# Mutational analysis of a nanobody designed against a PepSY-like protein

Target, a beta-lactamase-inhibitor-like, PepSY-like protein from Flavobacteriaceae: MTSEAIHTEIIDRKTVDDIEIIQENPDNYPKGKSNIYAKNSEGKIVWYAELPLTGDIYPNPIQWNKSLNAKAKNWDEFYVDNQDTFTVSSWHSYTVSISYETGKIIQSEFTK

Starting nanobody (VHH): EVQLVESGGGLVQAGGSLRLSCVASGISIKDHSLAWYRQPPGNERDWVATISDDSTYYADSVKGRFTVSRDNAKNTLYLQMNSLEPEDTATYYCWDSYKGIWGQGTLVTVSS

In silico complex, binder last:
Amino acid sequence: MTSEAIHTEIIDRKTVDDIEIIQENPDNYPKGKSNIYAKNSEGKIVWYAELPLTGDIYPNPIQWNKSLNAKAKNWDEFYVDNQDTFTVSSWHSYTVSISYETGKIIQSEFTK
Amino acid sequence: EVQLVESGGGLVQAGGSLRLSCVASGISIKDHSLAWYRQPPGNERDWVATISDDSTYYADSVKGRFTVSRDNAKNTLYLQMNSLEPEDTATYYCWDSYKGIWGQGTLVTVSS
């Protein structure tokens, strides 16, 4: 099912199993709401991606099928492949790994 | 070493056209989500266009004027920009979702 935008233009989307993950343009997005969300096959929102801080937003592009490496010793090891998560950086400089299943942050690092 | 290198920027009069290229080395861009962003002078980096799987997405300000595409055999992402306006003046960056990396940028200046 093709999803329609809720508030602003769709920047990117990906289907994982039976859900569709959508990122909308953060410009003019409603305050307090996450601009990344998931829809099920019926077009209903099943989650909004957790924000690392109240009032944060995700302006940076998504790295699909990646998570943070909690045991990284250097920059080359910072990201690892993970088919269950995506990774994205917030306006307030948190880089987070988010579960496709729940939309919850499973790892978070301050990166600036 | 993985790199993205943009080219094709320059000075153009309003109503003109430019084609930007982003050549990837050290990685294949096949099956990646790839995007163009731009940073107007003195402003934040804004989303322009995304190519993900076989779908393309455009910011409202560029719809109908810009076309994003890729040539997997040349490992190159393109942005065809038509009917350029002074508000399109910016440094344009390409981005690869798999590595989470940016190119160095190419400057586009649109004069009235």
């Amino acid at each position: 099912m093709t999803s329609e935008a809720i508030h602003t233009e769709i920047i990117d989307r990906k289907t994982v199993d039976d859900i569709e993950i959508i990122q909308e343009n953060p410009d003019n997005y409603p305050k307090g709401k996450s601009n990344i969300y998931a829809k099920n096959s019926e077009g209903k929102i099943v989650w909004y991606a957790e924000l690392p801080l109240t009032g944060d937003i995700y302006p940076n592009p998504i790295q699909w099928n990646k998570s943070l490496n909690a045991k990284a010793k250097n920059w080359d090891e910072f990201y690892v492949d993970n088919q269950d998560t995506f990774t994205v950086s917030s306006w307030h400089s948190y880089t987070v790994s988010i579960s496709y299943e729940t939309g919850k942050i499973i790892q978070s690092e301050f990166t600036k | 070493e993985v790199q993205l290198v943009e080219s094709g920027g320059g000075l153009v009069q309003a109503g003109g056209s430019l084609r930007l290229s982003c050549v990837a080395s050290g990685i294949s861009i096949k099956d990646h989500s790839l995007a163009w962003y731009r940073q107007p002078p003195g402003n934040e980096r804004d989303w322009v266009a995304t190519i993900s799987d076989d779908s393309t997405y455009y910011a409202d300000s560029v719809k109908g004027r810009f076309t994003v595409s890729r040539d997997n055999a040349k490992n190159t992402l393109y942005l065809q920009m038509n009917s350029l306006e002074p508000e399109d003046t910016a440094t344009y960056y390409c981005w690869d979702s798999y590595k989470g990396i940016w190119g160095q940028g190419t400057l586009v200046t649109v004069s009235s």

The site centres on two target segments of strand and loop, E9–T15 and P61–K66. In the starting binder, S33, W47, D60 and CDR2 meet the first, while Y37, W102 and CDR3 meet the second. Numbering is sequential along each chain, not by an antibody scheme.

All structures and effects described here are computed predictions, untested by experiment. Each design is made from, and compared with, the best one so far, called the template.

## D31G

D31G, compared with the starting template, is predicted to reduce affinity for the target. This CDR1 aspartate has no persistent partner, so contacts do not explain the loss, and the mutant cannot be placed reliably.

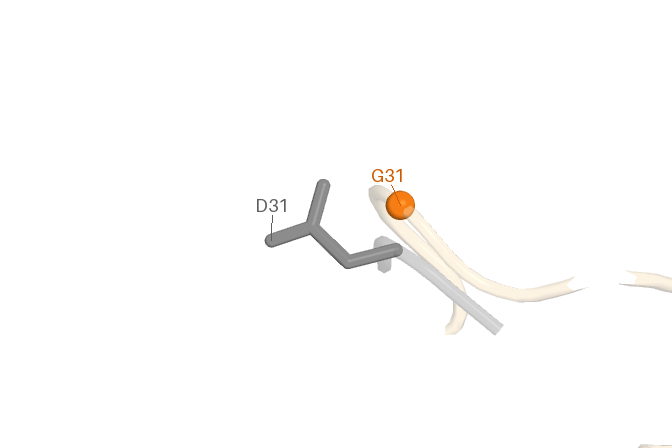
D31G, with the old side chain gray and the new orange; target residues, blue elsewhere, are too distant to draw. The close-ups each come from a single predicted structure, whose polar contacts are dashed; some don't hold up in repeat predictions, and the text doesn't count them.

## Y57W

The key prediction for Y57W is that it weakens the interaction. In CDR2, Y57 lies against target I10–R13 and hydrogen-bonds to R13. Tryptophan leaves the binding mode uncertain, perhaps because it is bulkier and lacks the hydroxyl.

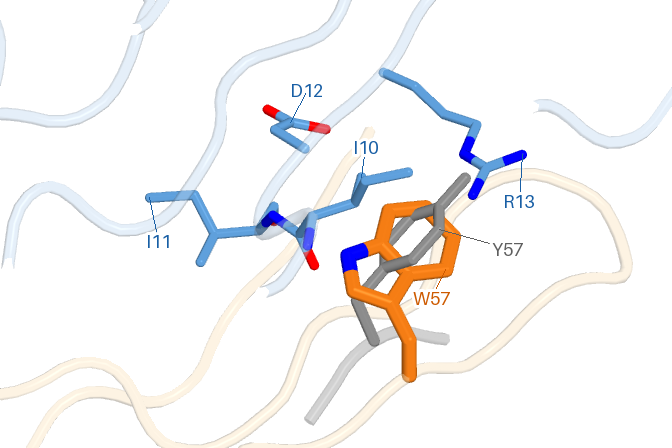
Y57W beside target I10–R13.

## W95Y

The modelled effect of W95Y on target engagement is a large improvement. In CDR3, W95 rests against target P61 and Q63. Tyrosine keeps the P61 contact and adds a hydrogen bond to the target I62 backbone, which its hydroxyl is probably well placed to reach.

Elsewhere, binder D53 gains a salt bridge to target R13, binder S97 a hydrogen bond to target D12, and binder T50 a contact with target I11. Binder D46 also no longer sits near the like-charged target D27. This design becomes the template.

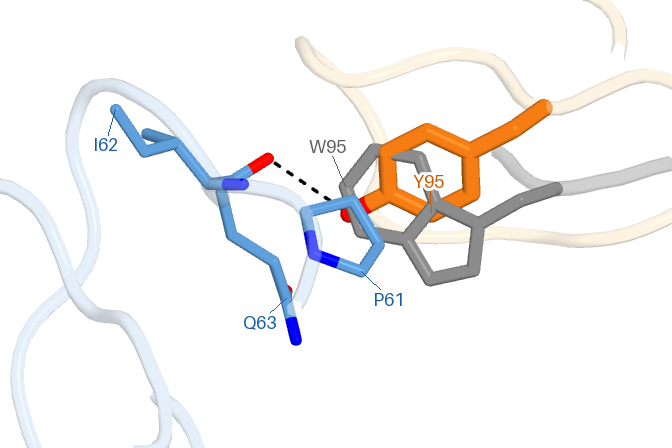
W95Y beside target P61, I62 and Q63.

## S33G

As a result of S33G, much predicted affinity is lost. Glycine removes the CDR1 hydroxyl that hydrogen-bonds to target D12, and no dependable complex emerges, suggesting that this bond helps anchor the binder.

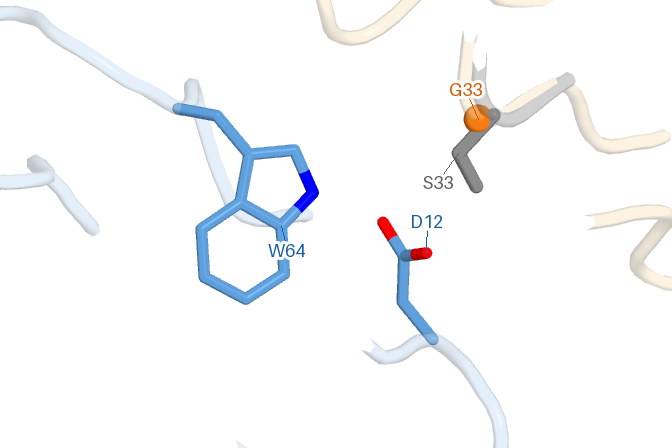
S33G overlaid on the template's pose, with target D12 and W64.

## Y95M

Y95M yields a binder expected to be far looser than the template. Its placement is unresolved, but methionine has neither the ring that meets target P61 nor a hydroxyl for the target I62 backbone.

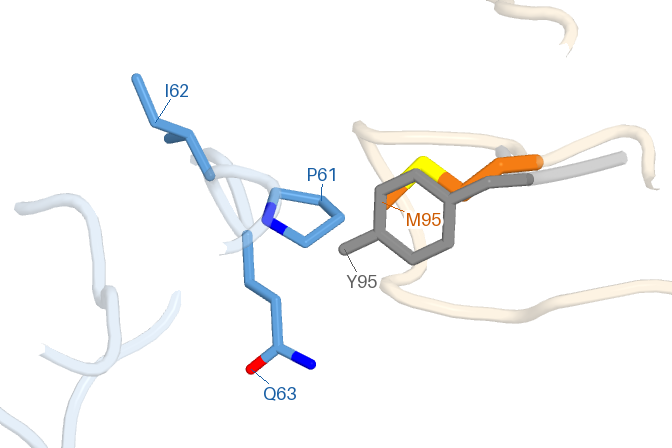
Y95M beside target P61, I62 and Q63.

## D53E

D53E, compared with the template, is predicted to enhance affinity. This CDR2 position keeps its salt bridge with target R13 and gains a hydrogen bond to target T15, plausibly because the extra methylene extends the carboxylate's reach. The mutation is carried forward.

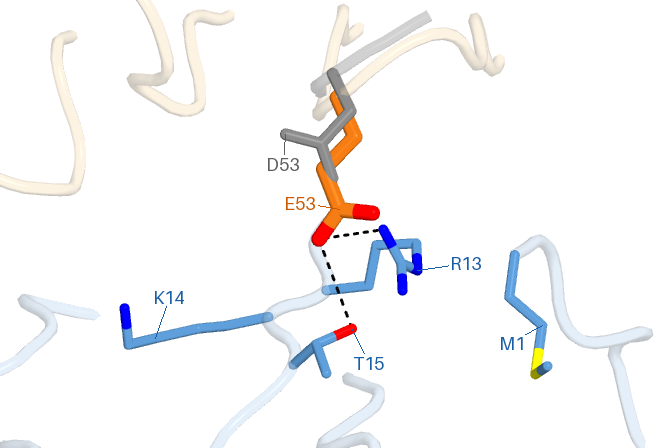
D53E beside target R13, K14 and T15.

## Y95L

The main point about Y95L is that it greatly weakens the modelled interaction. Leucine cannot reproduce tyrosine's hydrogen bond to target I62, and the binder finds no convincing orientation. As with methionine, hydrophobicity beside target P61 seems insufficient.

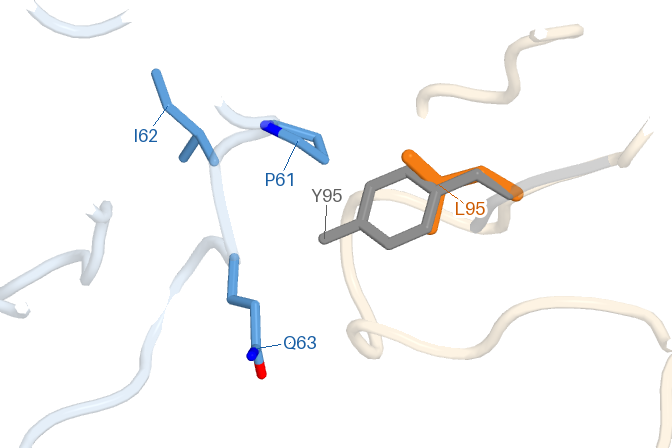
Y95L overlaid on the template's pose, with target P61–Q63.

## S97A

The computed effect of S97A is sharply reduced engagement. In CDR3, S97 hydrogen-bonds to target D12 and W64 and also pairs with W64 backbone to backbone. Alanine lacks only the hydroxyl yet gives no reliable complex, implying that this group matters.

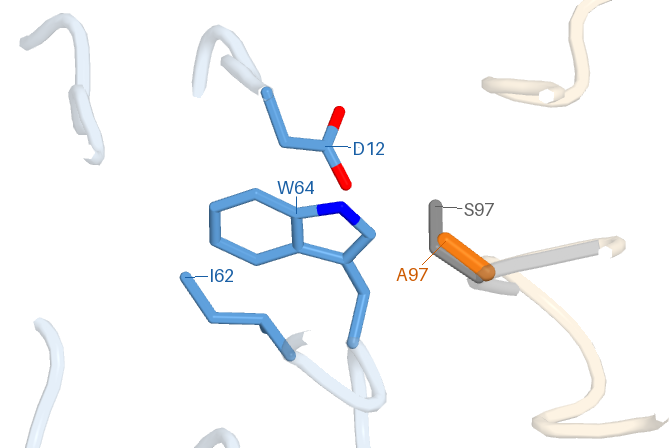
S97A overlaid on the template's pose, with target D12, I62 and W64.

## S33Y/K99W

With S33Y/K99W, predicted affinity falls steeply. In the template, S33 bonds to target D12, while K99 in CDR3 only grazes target Q63 and K66. The mutant's geometry is uncertain; either large ring might crowd the interface, and their effects cannot be separated.

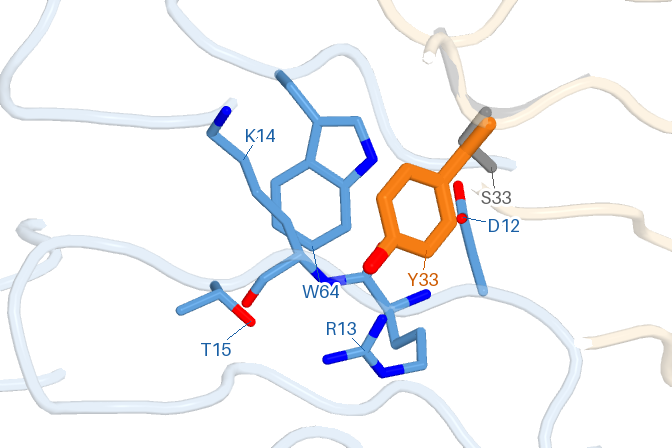
S33Y overlaid on the template's pose, with target D12–T15 and W64.

## S97N/G100P

S97N/G100P produces a far looser predicted binder, with no well-defined placement. Asparagine may disturb the bonds from S97 to target D12 and W64, while proline may constrain CDR3 where G100 brushes target Q63. Either or both could be responsible.

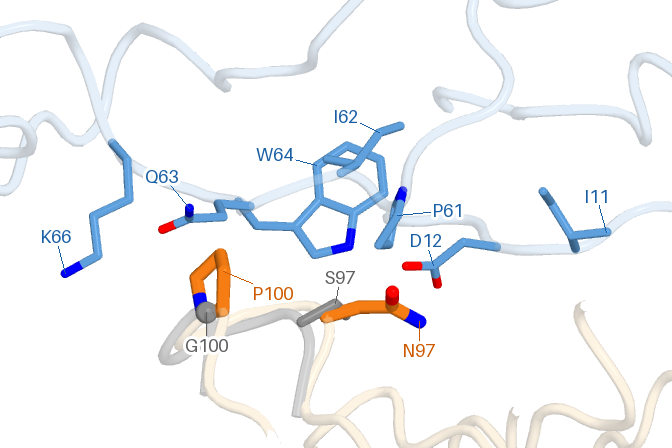
S97N/G100P overlaid on the template's pose, with target residues including D12, Q63 and W64.

## T50S/S55E

T50S/S55E, compared with the template, is predicted to enhance affinity. Within CDR2, S50 keeps the hydrogen bond to the target I11 backbone but gives up threonine's packing there. Position 55 trades a marginal contact with target T2 for one with R13.

Nearby, binder S52 gains a hydrogen bond to target D12, and binder E53 settles against target R13 and K14. The benefit may come from better seating of the loop, though neither mutation can be credited alone. Both enter the template.

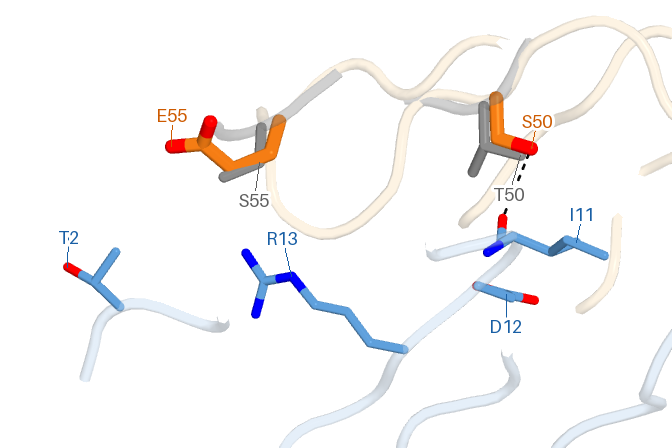
T50S/S55E beside target T2 and I11–R13.

## Y57L

The central prediction for Y57L is a much weaker interaction. Leucine contacts target I10 and I11 but loses tyrosine's hydrogen bond to R13, and binder S52 loses its bonds to target D12 and R13. A new salt bridge from binder E55 to target R13 does not compensate. Together with Y57W, this suggests a role for the phenolic hydroxyl.

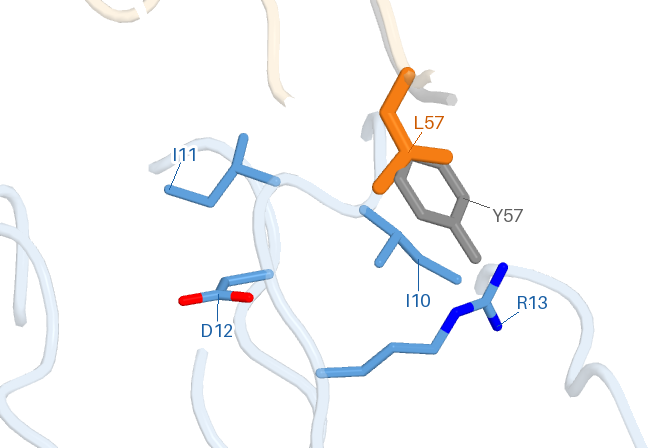
Y57L beside target I10–R13.

## S28T

Modelled engagement after S28T is comparable to the template's. Neither residue at this CDR1 position makes lasting contact with the target, which probably explains the tolerance. The template keeps serine.

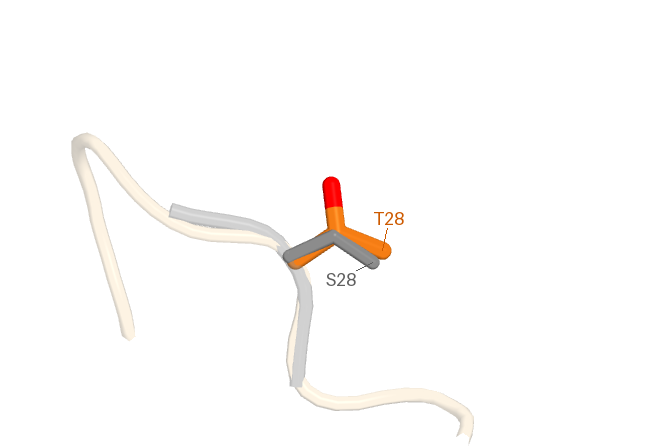
S28T, with no target residue near enough to draw.

## E53D

As a result of E53D, predicted affinity is lost. Aspartate retains the salt bridge to target R13 but loses glutamate's contact with target K14 and its bonds to the target T15 side chain and backbone. Reach appears to outweigh the cost of glutamate's proximity to the like-charged target E20.

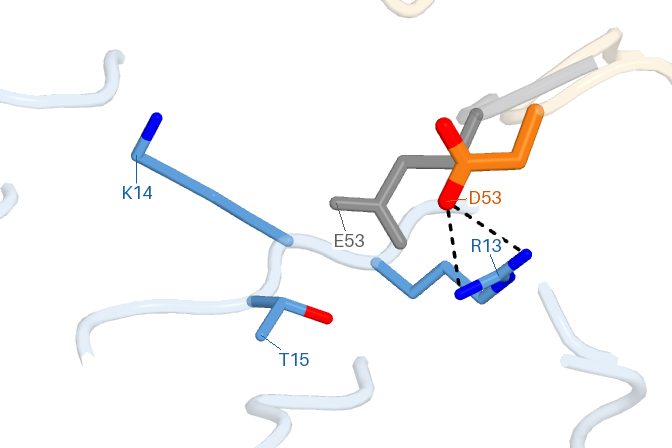
E53D beside target R13, K14 and T15.

## S52L

S52L gives a binder computed to be far looser than the template. Leucine touches target D12 and R13 without serine's hydrogen bonds to them. Neighbouring binder E53 also loses packing against target R13 and K14 and its bond to the T15 backbone, suggesting that the bulk unsettles CDR2.

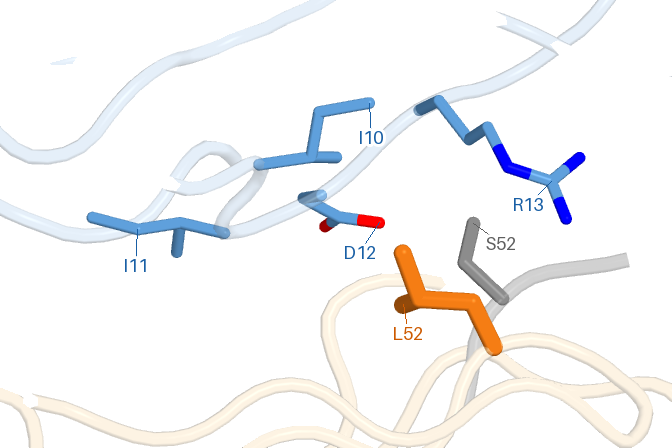
S52L beside target I10–R13.

## S52K

S52K is predicted to reduce affinity greatly relative to the template. Lysine could in principle pair with target D12, but no trustworthy complex results. It is probably too long to replace serine's close bonds to target D12 and the R13 backbone.

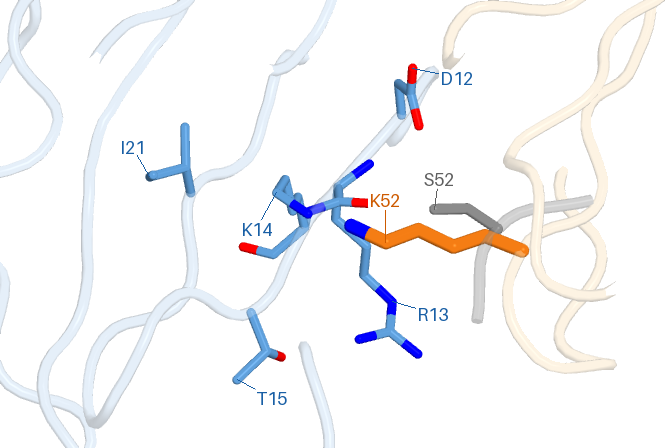
S52K overlaid on the template's pose, with target D12–T15 and I21.

## S33F

The thing to know about S33F is that it severely weakens the predicted interaction. Phenylalanine exchanges the hydrogen bond to target D12 for contacts along I10–R13, and the binder shifts. Binder K63 gains a salt bridge to target E9, but binder S52 loses its hydrogen bonds. The ring seems to fit only by disrupting the polar network.

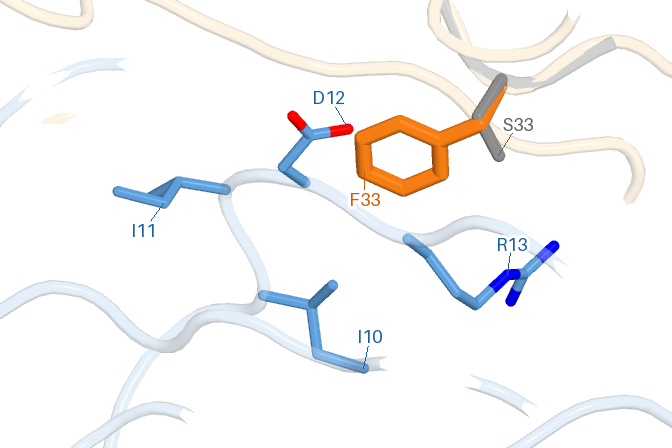
S33F beside target I10–R13, with the old binder overlaid on the new pose.

## Y58R

The computed effect of Y58R on engagement is negligible. Either side chain at this CDR2 position only skims target E9, and the loss of packing between binder E53 and target R13 carries no evident cost. The template keeps tyrosine.

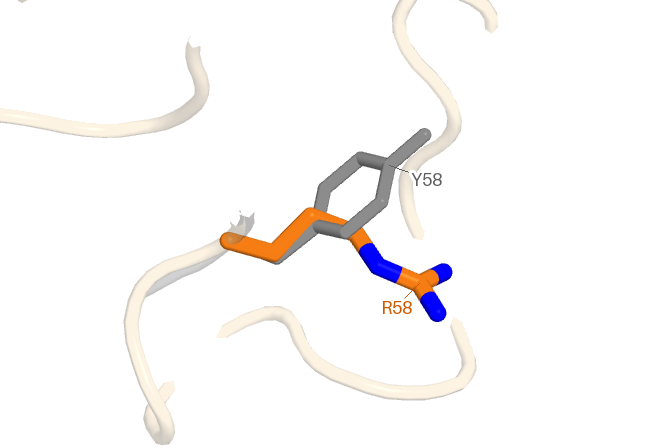
Y58R, with no target residue near enough to draw.

## T50S/D53E/S55E/W95Y

The best design overall combines these mutations and is predicted to bind far better than the starting nanobody, with a confidently modelled interface.

Final sequence: EVQLVESGGGLVQAGGSLRLSCVASGISIKDHSLAWYRQPPGNERDWVASISEDETYYADSVKGRFTVSRDNAKNTLYLQMNSLEPEDTATYYCYDSYKGIWGQGTLVTVSS

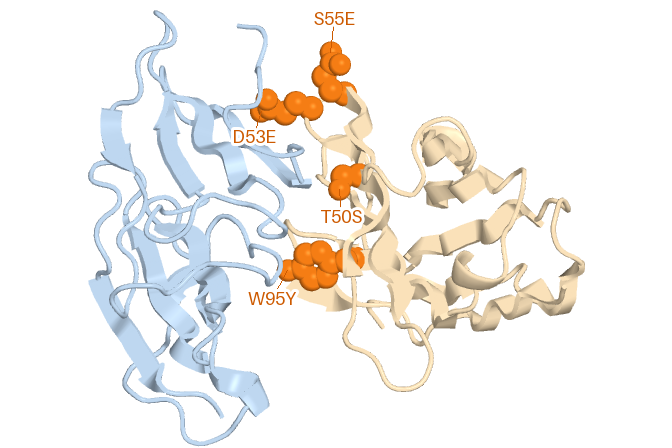
The final complex, with the target pale blue, the binder pale orange and the mutated side chains as orange spheres.

The predictions favor small hydroxyl-bearing residues around target D12, supplied by binder S33, S52 and S97. They favor glutamate at binder position 53, long enough to span target R13 and T15, and tyrosines at 57 and 95, each combining a nonpolar contact with a hydrogen bond. Binder S50 and E55 are supported only as a pair. The framework aromatics, which are not varied, cover target E9–I11 (W47) and P61 (Y37 and W102), while peripheral binder positions 28 and 58 tolerate the mutations tried.

The predictions argue against removing the hydroxyl at binder position 33 or 97, adding bulk at 33 or 52, shortening E53, or replacing Y57 or Y95 with tryptophan or an aliphatic side chain.